The target was a putative replication factor A protein 3 from fleas (Pulicidae), possibly a single domain of it. Its site was a largely polar surface of strands and loops, with a helix at one edge.

Target sequence: MTVKKANGAYMRTCNGMVSLTGLVNNVDSSGRYLNIETTDKINVKVVLNEPLSEALHGWVEIVGQPMGKDTINCSQYVIIQAEKDAEEFDVKAYNYLVHLLNNAHDAFLFEP

The binder was an antibody Fv, numbered sequentially along VH and VL.

Starting design: VH: QVQLQQSDAELVKPGASVKISCKASGYTFTNYFMHWVKQKPEQGLEWIGYIYLGNGDTKYNEKFKGKATLTADKSSSTAYMQLNSLTSEDSAVYFCKMEPFDYWGQGTTLTVSS VL: DIVMTQSQKFMSTSLGNRVSVTCKASQNVNGFLAWFQQKPGQSPKTLIYSAKRRDSGVPDRFTGSGSGTDFTLTINNVQSEDLAEYFCQQSGEDRRTFGGGTKLEIK

Modelled complex:
């Protein structure tokens, strides 16, 4: 099953499951919703299958079905953590990849 | 081009039930949410709930549980809202809205009068 | 329930002016606020989502601002086609709620 990589802008045009990466801003008091900031600086509400019992920080990958222009129904998530002293998540590279995958020419599909 | 076509206006008696339809054309997939919104003159808009066409999952505004029932026919890309035990308070224009894409139906006017 | 309050029910202005429509939430909605425009006899249309993001095709003269509980839709250089009712909507929780609406009249 192919899940399309997206950012906030491309998520609004997707009609299926997407992979969305963002920095966690907060978890609501019920633990059922994440607020993330995508790699292109868009706030997205993530509806979780099961409530979180503790705070979540850092970068996450959300795999889910868009429910609206700023909301995604989460099927699963993966925590991506950047350490203080390590290289941060490369948002520019990610956004470029999303652009290529959603506007791909055959030539771009052959780049290793 | 995606278009949402709602069923015609209804004039009904108190106590009856009505089923409003919303048919999507120009879009062949079923991985979308159909929301329903009630609009009364002078009182604004109320969210009723949604149905996910992919699997039939529903979510309701608590105020409309028991009043509204959301169903869908995947094969015809048609969502339905049934309103039960109608009273004059149910007289309104009802809209369907497809998400994640922001398409609205034209509205269905329901008039409940004795 | 999160109560959305639009304190002004009616506003009147002239072409070319700047108007601001306000919306207050009873609790923090984490920026998940949309603005809708509804012209007479028509379905609502999304103008703004995520408090500040214009929907596709929405003119630059429409801007959203605010955070927390206080939100504003600003219409610069008001045009005749802006005659409409404007609603805010929060989606910070499962249950969405709308403001009562603000009708804009153009003299």
């Amino acid at each position: 099953m192919t899940v399309k990589k997206a950012n906030g802008a491309y998520m609004r045009t997707c009609n299926g499951m997407v992979s969305l990466t963002g920095l966690v801003n907060n978890v609501d008091s019920s633990g059922r919703y994440l607020n993330i900031e995508t790699t292109d600086k868009i706030n997205v509400k993530v509806v979780l299958n099961e409530p979180l019992s503790e705070a979540l920080h850092g970068w996450v990958e959300i795999v889910g079905q868009p429910m609206g222009k700023d909301t995604i129904n989460c099927s699963q998530y993966v925590i991506i953590q950047a350490e203080k002293d390590a290289e941060e998540f490369d948002v520019k590279a990610y956004n470029y990849l999303v652009h290529l995958l959603n506007n791909a020419h055959d030539a771009f599909l052959f780049e290793p | 081009q995606v278009q949402l076509q709602q069923s015609d206006a209804e004039l009904v008696k108190p106590g009856a039930s009505v089923k409003i339809s919303c048919k999507a054309s120009g879009y062949t997939f079923t991985n979308y949410f159909m929301h329903w919104v009630k609009q009364k003159p002078e009182q604004g808009l109320e969210w009723i709930g949604y149905i996910y066409l992919g699997n039939g999952d529903t979510k309701y505004n608590e105020k409309f549980k028991g009043k509204a029932t959301l169903t869908a026919d995947k094969s015809s890309s048609t969502a339905y809202m049934q309103l039960n035990s109608l009273t004059s308070e149910d007289s309104a224009v009802y809209f369907c809205k497809m998400e994640p894409f922001d398409y609205w139906g034209q509205g269905t006017t329901l008039t409940v009068s004795s | 329930d999160i109560v959305m309050t639009q304190s002004q029910k009616f506003m009147s202005t002239s072409l070319g002016n700047r108007v601001s429509v306000t919306c207050k939430a009873s609790q923090n909605v984490n920026g998940f606020l949309a603005w809708f425009q509804q012209k007479p006899g028509q379905s609502p249309k999304t103008l703004i989502y995520s408090a500040k993001r214009r929907d596709s095709g929405v003119p630059d003269r429409f801007t959203g601002s605010g955070s927390g509980t206080d939100f504003t839709l600003t219409i610069n250089n008001v045009q005749s086609e802006d005659l409409a009712e404007y609603f805010c909507q929060q989606s910070g929780e499962d249950r969405r709620t709308f403001g009562g609406g603000t009708k804009l009249e153009i003299k």

All structures and outcomes came from prediction, and binding was never measured. Each mutant was built on and compared with the baseline, the best design up to that point.

## Mutant 1

VH N31P was paired with VL S91A. VH N31 had hydrogen-bonded to target N15 and Q65, and the VL S91 backbone to target K45. When both were changed, predicted binding fell sharply, and no reliable pose emerged. Proline lacks asparagine's amide and restricts the backbone, a plausible cause, but neither substitution was tested alone.

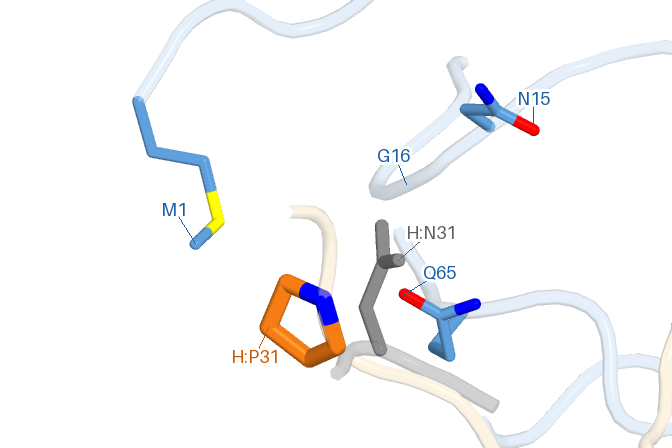
VH N31P near target N15 and Q65, with the old side chain gray, the new one orange and target residues blue. Throughout, dashed lines are the polar contacts of just the one model drawn; the discussion ignores those that don't recur across predictions.

## Mutant 2

VL D94Y replaced an aspartate that formed a salt bridge with target R32 and hydrogen bonds with target Y33. With it applied, predicted binding was reduced. The placement became uncertain, perhaps because a bulky, neutral ring suited this polar spot poorly.

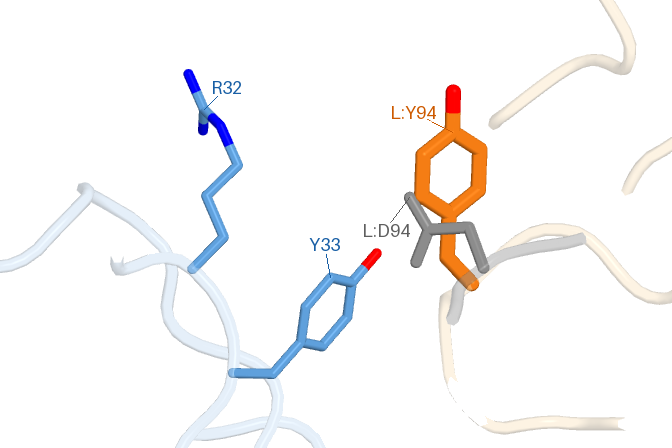
VL D94Y with target R32 and Y33.

## Mutant 3

VL S50I and D94G removed a hydroxyl bonded to target D70 and the carboxylate paired with target R32. The predicted outcome for engagement was a large loss. No dependable pose remained, and either missing polar group could have contributed.

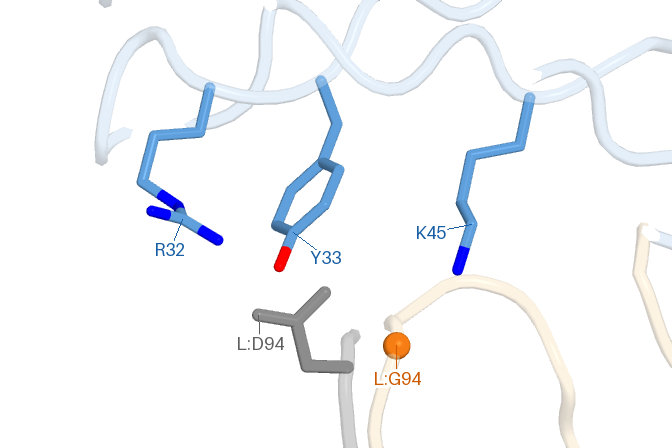
VL D94G laid onto the baseline pose, with target R32, Y33 and K45.

## Mutant 4

VL Y49F altered a framework tyrosine that hydrogen-bonded to target R12 and lay against R12 and K69. Predicted binding stayed about level, and the baseline was kept. The ring still met both residues, while VH F29 gained contact with target N15. The hydroxyl seemed dispensable.

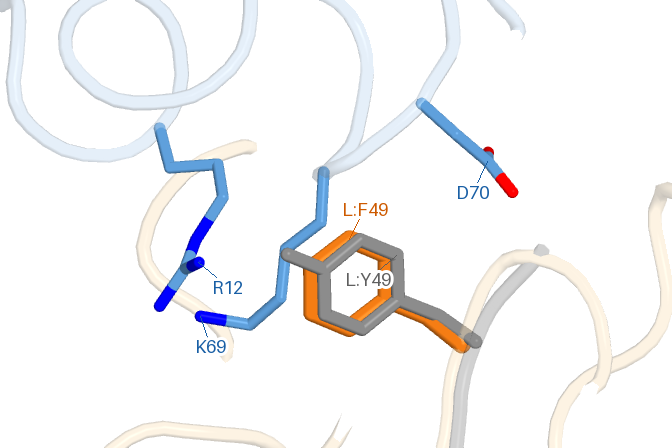
VL Y49F with target R12, K69 and D70.

## Mutant 5

VH P100W replaced a CDR-H3 proline resting on target P66 and G68. With tryptophan there, binding was expected to weaken. The complex could not be modelled reliably, possibly because the indole crowded a close approach to the target backbone.

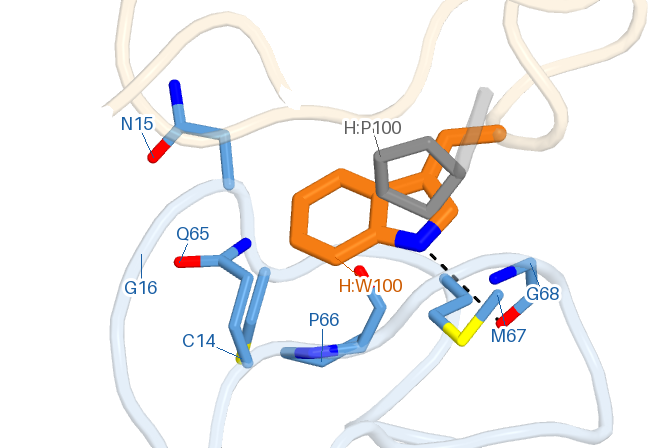
VH P100W with target P66, M67 and G68.

## Mutant 6

VL S50Y exchanged the serine bonded to target D70 for a larger hydroxyl-bearing residue. The computed result was a large loss. No trustworthy pose appeared, suggesting that the hydroxyl needed a short side chain to fit.

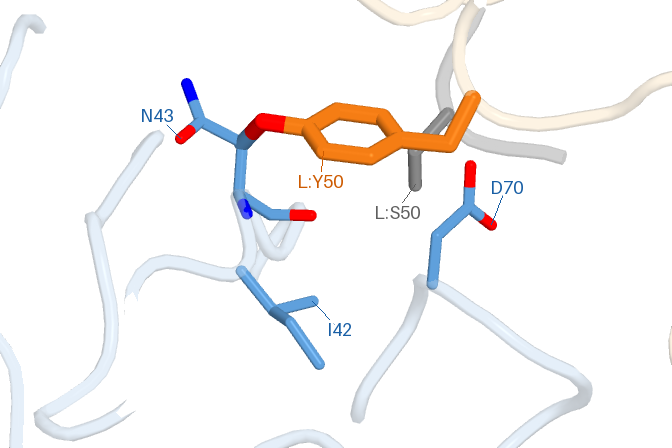
VL S50Y with target I42, N43 and D70.

## Mutant 7

VL S50L came with VL R53T. Serine had bonded to target D70, while arginine had bonded to the target K41 backbone and touched I42. Predicted binding dropped steeply, without a settled pose. Enlarging VL S50 again accompanied a loss, although R53T might have shared responsibility.

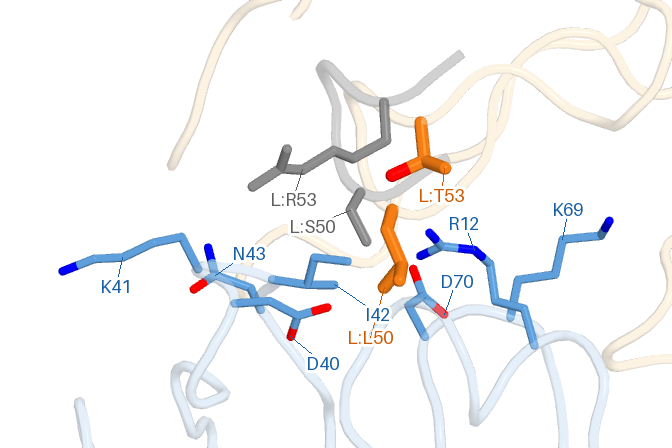
VL S50L and R53T laid onto the baseline pose, with target K41, I42 and D70.

## Mutant 8

VH F29L and F101R were combined with VL D55L and D94E. VH F29 had grazed target N15, and VH F101 had covered T13, C14 and N15. VL D55 and D94 had paired with target K69 and R32, respectively. With all four applied, modelled binding was greatly reduced and the pose unresolved. Removing the K69 salt bridge was one possible cause among several.

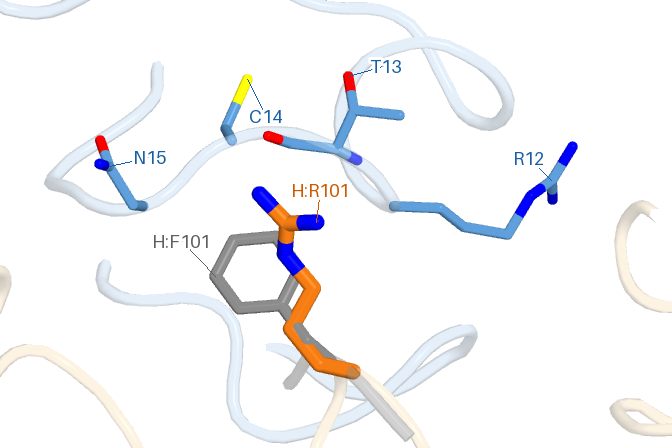
VH F101R laid onto the baseline pose, with target R12, T13, C14 and N15.

## Mutant 9

VH F101E and VL S91R changed the ring over target T13 to N15 and the serine whose backbone bound target K45. The predicted outcome was a large loss, with no convincing pose. An arginine beside K45 might have caused crowding or repulsion, but the substitutions were not separated.

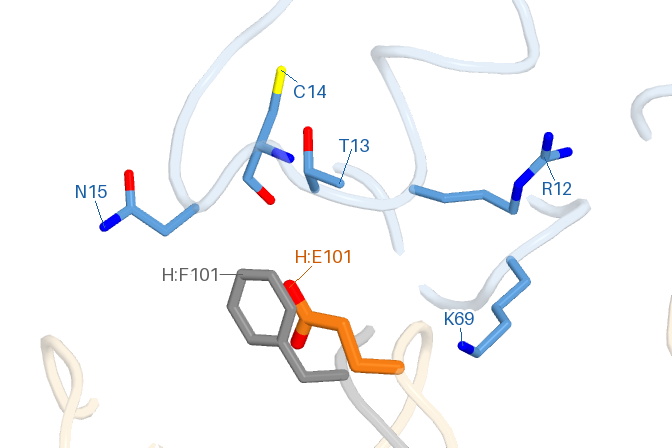
VH F101E laid onto the baseline pose, with target R12, T13, C14 and N15.

## Mutant 10

VL R53M alone replaced the arginine touching target K41 and I42. Predicted binding went down markedly, and the pose was uncertain. Methionine could not supply the hydrogen bond to K41, which may have mattered in this baseline, though that did not establish a need for arginine.

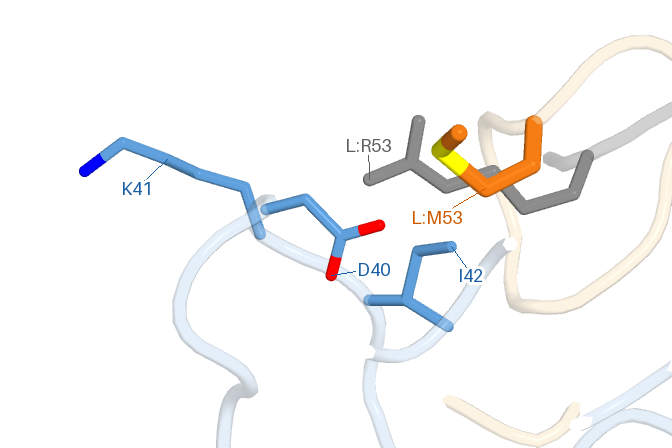
VL R53M with target D40, K41 and I42.

## Mutant 11

VL G92Q added a side chain where CDR-L3 only brushed target Y33 and K45. With it applied, predicted binding was enhanced, and this mutant became the baseline. The VL Q92 backbone bonded to K45, while VL E93 lost its bond to that lysine and VH Y27 loosened from target N15. Replacing glycine may have steadied the loop, since the contacts alone did not explain the gain.

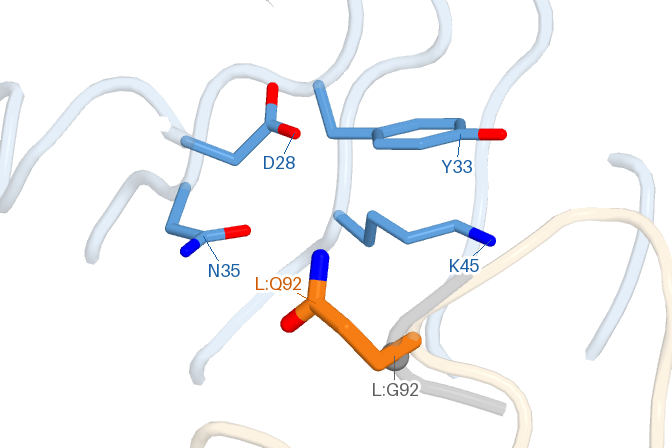
VL G92Q with target Y33, N35 and K45.

## Mutant 12

VH F29S and F33Y changed rings that skimmed target N15 and rested on target Q65 and M67, respectively. The predicted outcome was an improvement, and both were carried forward. Both positions kept those contacts, and VH D102 gained a salt bridge to target K69. That bridge may have helped, but neither substitution could be credited individually.

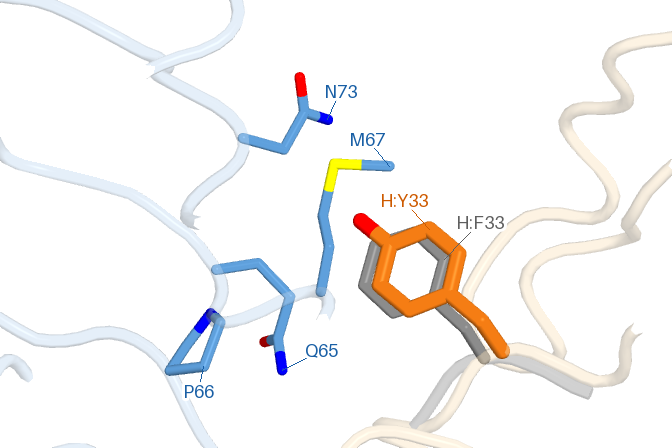
VH F33Y with target Q65, M67 and N73.

## Mutant 13

VH Y33D put a carboxylate in place of the ring on target Q65 and M67. Predicted binding went down. The Fv adopted a different pose, with the aspartate bonding to target R32 and Y33. These bonds apparently did not compensate for losing the aromatic packing that phenylalanine and tyrosine had both supplied.

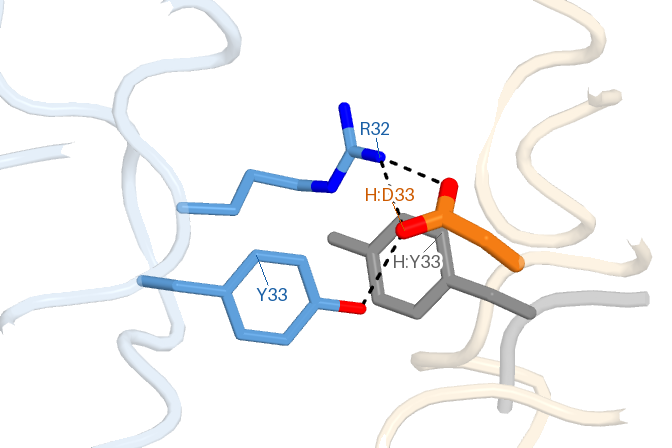
VH Y33D with target R32 and Y33, the old binder laid onto the new pose.

## Mutant 14

VL R96Y replaced an arginine with no lasting target contact. With it applied, predicted binding was roughly maintained, so the baseline stood. The tyrosine just reached target K45. VH gained contacts with target N15, Q65 and P66, but the VH D102 salt bridge and VL Q92 backbone bond disappeared, perhaps cancelling the benefit.

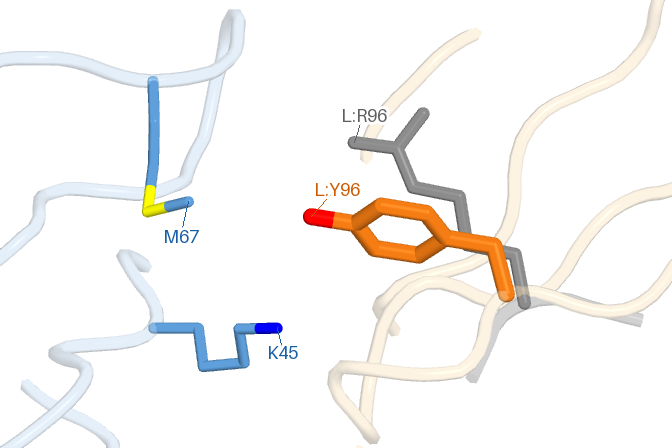
VL R96Y with target K45 and M67.

## Mutant 15

VL Y49F again removed the hydroxyl bonded to target R12, now in the newer baseline. The computed outcome was essentially no change, and it was not adopted. The ring still lay on target R12 and K69, and VH Y33 gained a hydrogen bond to target N73. Ring packing again seemed sufficient.

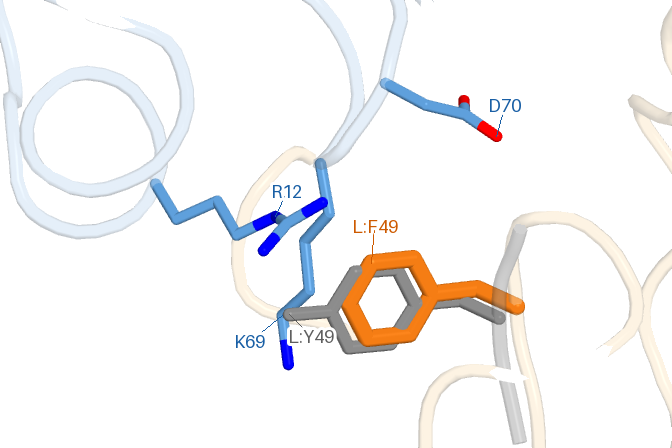
VL Y49F with target R12, K69 and D70.

## Mutant 16

VH F101E was combined with VL Y49F, R53E and R95P. VH F101 had touched target T13 and N15, and VL Y49 had met R12 and K69. VL R53, no longer bonded to target K41, lay on I42 near the like-charged R12, while VL R95 had no steady partner. Predicted binding went up, and all four entered the baseline.

VL F49 kept its packing, VL E53 lightly touched R12, and VH E101 and VL P95 made no persistent contact. VH S29 and K59 gained hydrogen bonds to target N15 and Y33, respectively, while VH N31 left N15 and the VH D102 salt bridge was lost. Relief of repulsion from R12 was a plausible, unisolated explanation. Evidently neither VH F101 nor VL R53 was essential in this setting.

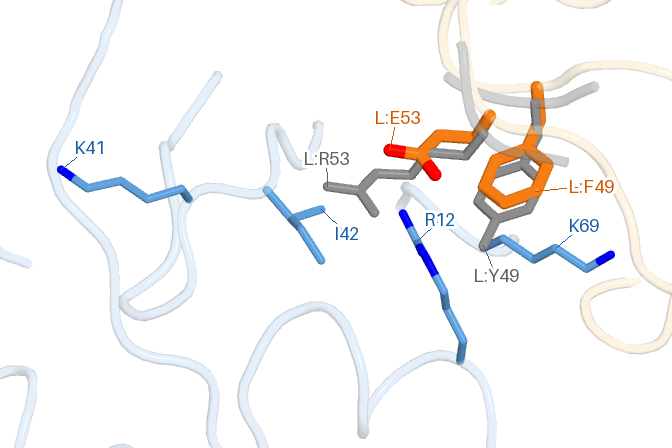
VL Y49F and R53E with target R12, I42 and K69.

## Mutant 17

VH Y27L and VL R96Y replaced a tyrosine grazing target N15 and an arginine without a steady partner. With both applied, predicted binding was about the same, and neither was kept. VH L27 made no lasting contact, and VL Y96 hydrogen-bonded to target K45. VH N31 returned to N15, and VL D94 gained a bond to target Y33 as VH K59 lost one. Extra bonds did not amount to a clear advantage.

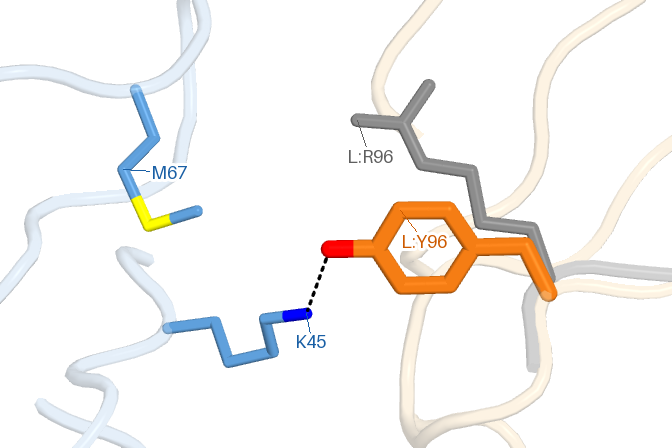
VL R96Y with target K45 and M67.

## What the predictions favored

Mutant 16 was the best overall, with a confidently modelled interface and far better predicted binding than the start. It carried VH F29S, F33Y and F101E, and VL Y49F, R53E, G92Q and R95P.

Final design: VH: QVQLQQSDAELVKPGASVKISCKASGYTSTNYYMHWVKQKPEQGLEWIGYIYLGNGDTKYNEKFKGKATLTADKSSSTAYMQLNSLTSEDSAVYFCKMEPEDYWGQGTTLTVSS VL: DIVMTQSQKFMSTSLGNRVSVTCKASQNVNGFLAWFQQKPGQSPKTLIFSAKERDSGVPDRFTGSGSGTDFTLTINNVQSEDLAEYFCQQSQEDPRTFGGGTKLEIK

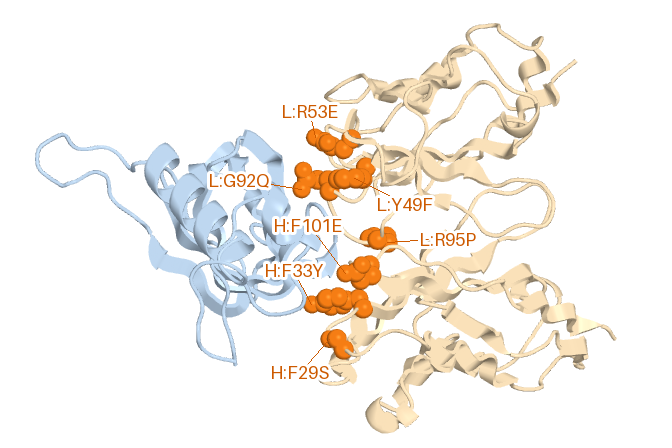
The final complex, with the target pale blue, the binder pale orange and side chains differing from the start as orange spheres.

The predictions favored aromatic rings at VH 33 over target Q65 and M67, and at VL 49 against target R12 and K69. VH Y50 and Y52 also covered the M67 and Q65 patch, and VL F32 lay across target N35, N43 to K45 and D70, though these three were never varied.

Compact residues suited the close approaches: VH P100 by target G68, VL S50 bonded to D70 and, less certainly, VL S91 by K45. Polar partners completed the interface, with VL D55 at target K69, VL Q92 at N35 in the final model, VL D94 at Y33 and VH S29 at N15.

The changes to avoid were bulk at VL 50 or VH 100, tyrosine at VL 94 and aspartate at VH 33. At VL 53, methionine fared badly, whereas glutamate near target R12 was favored only as part of a combination.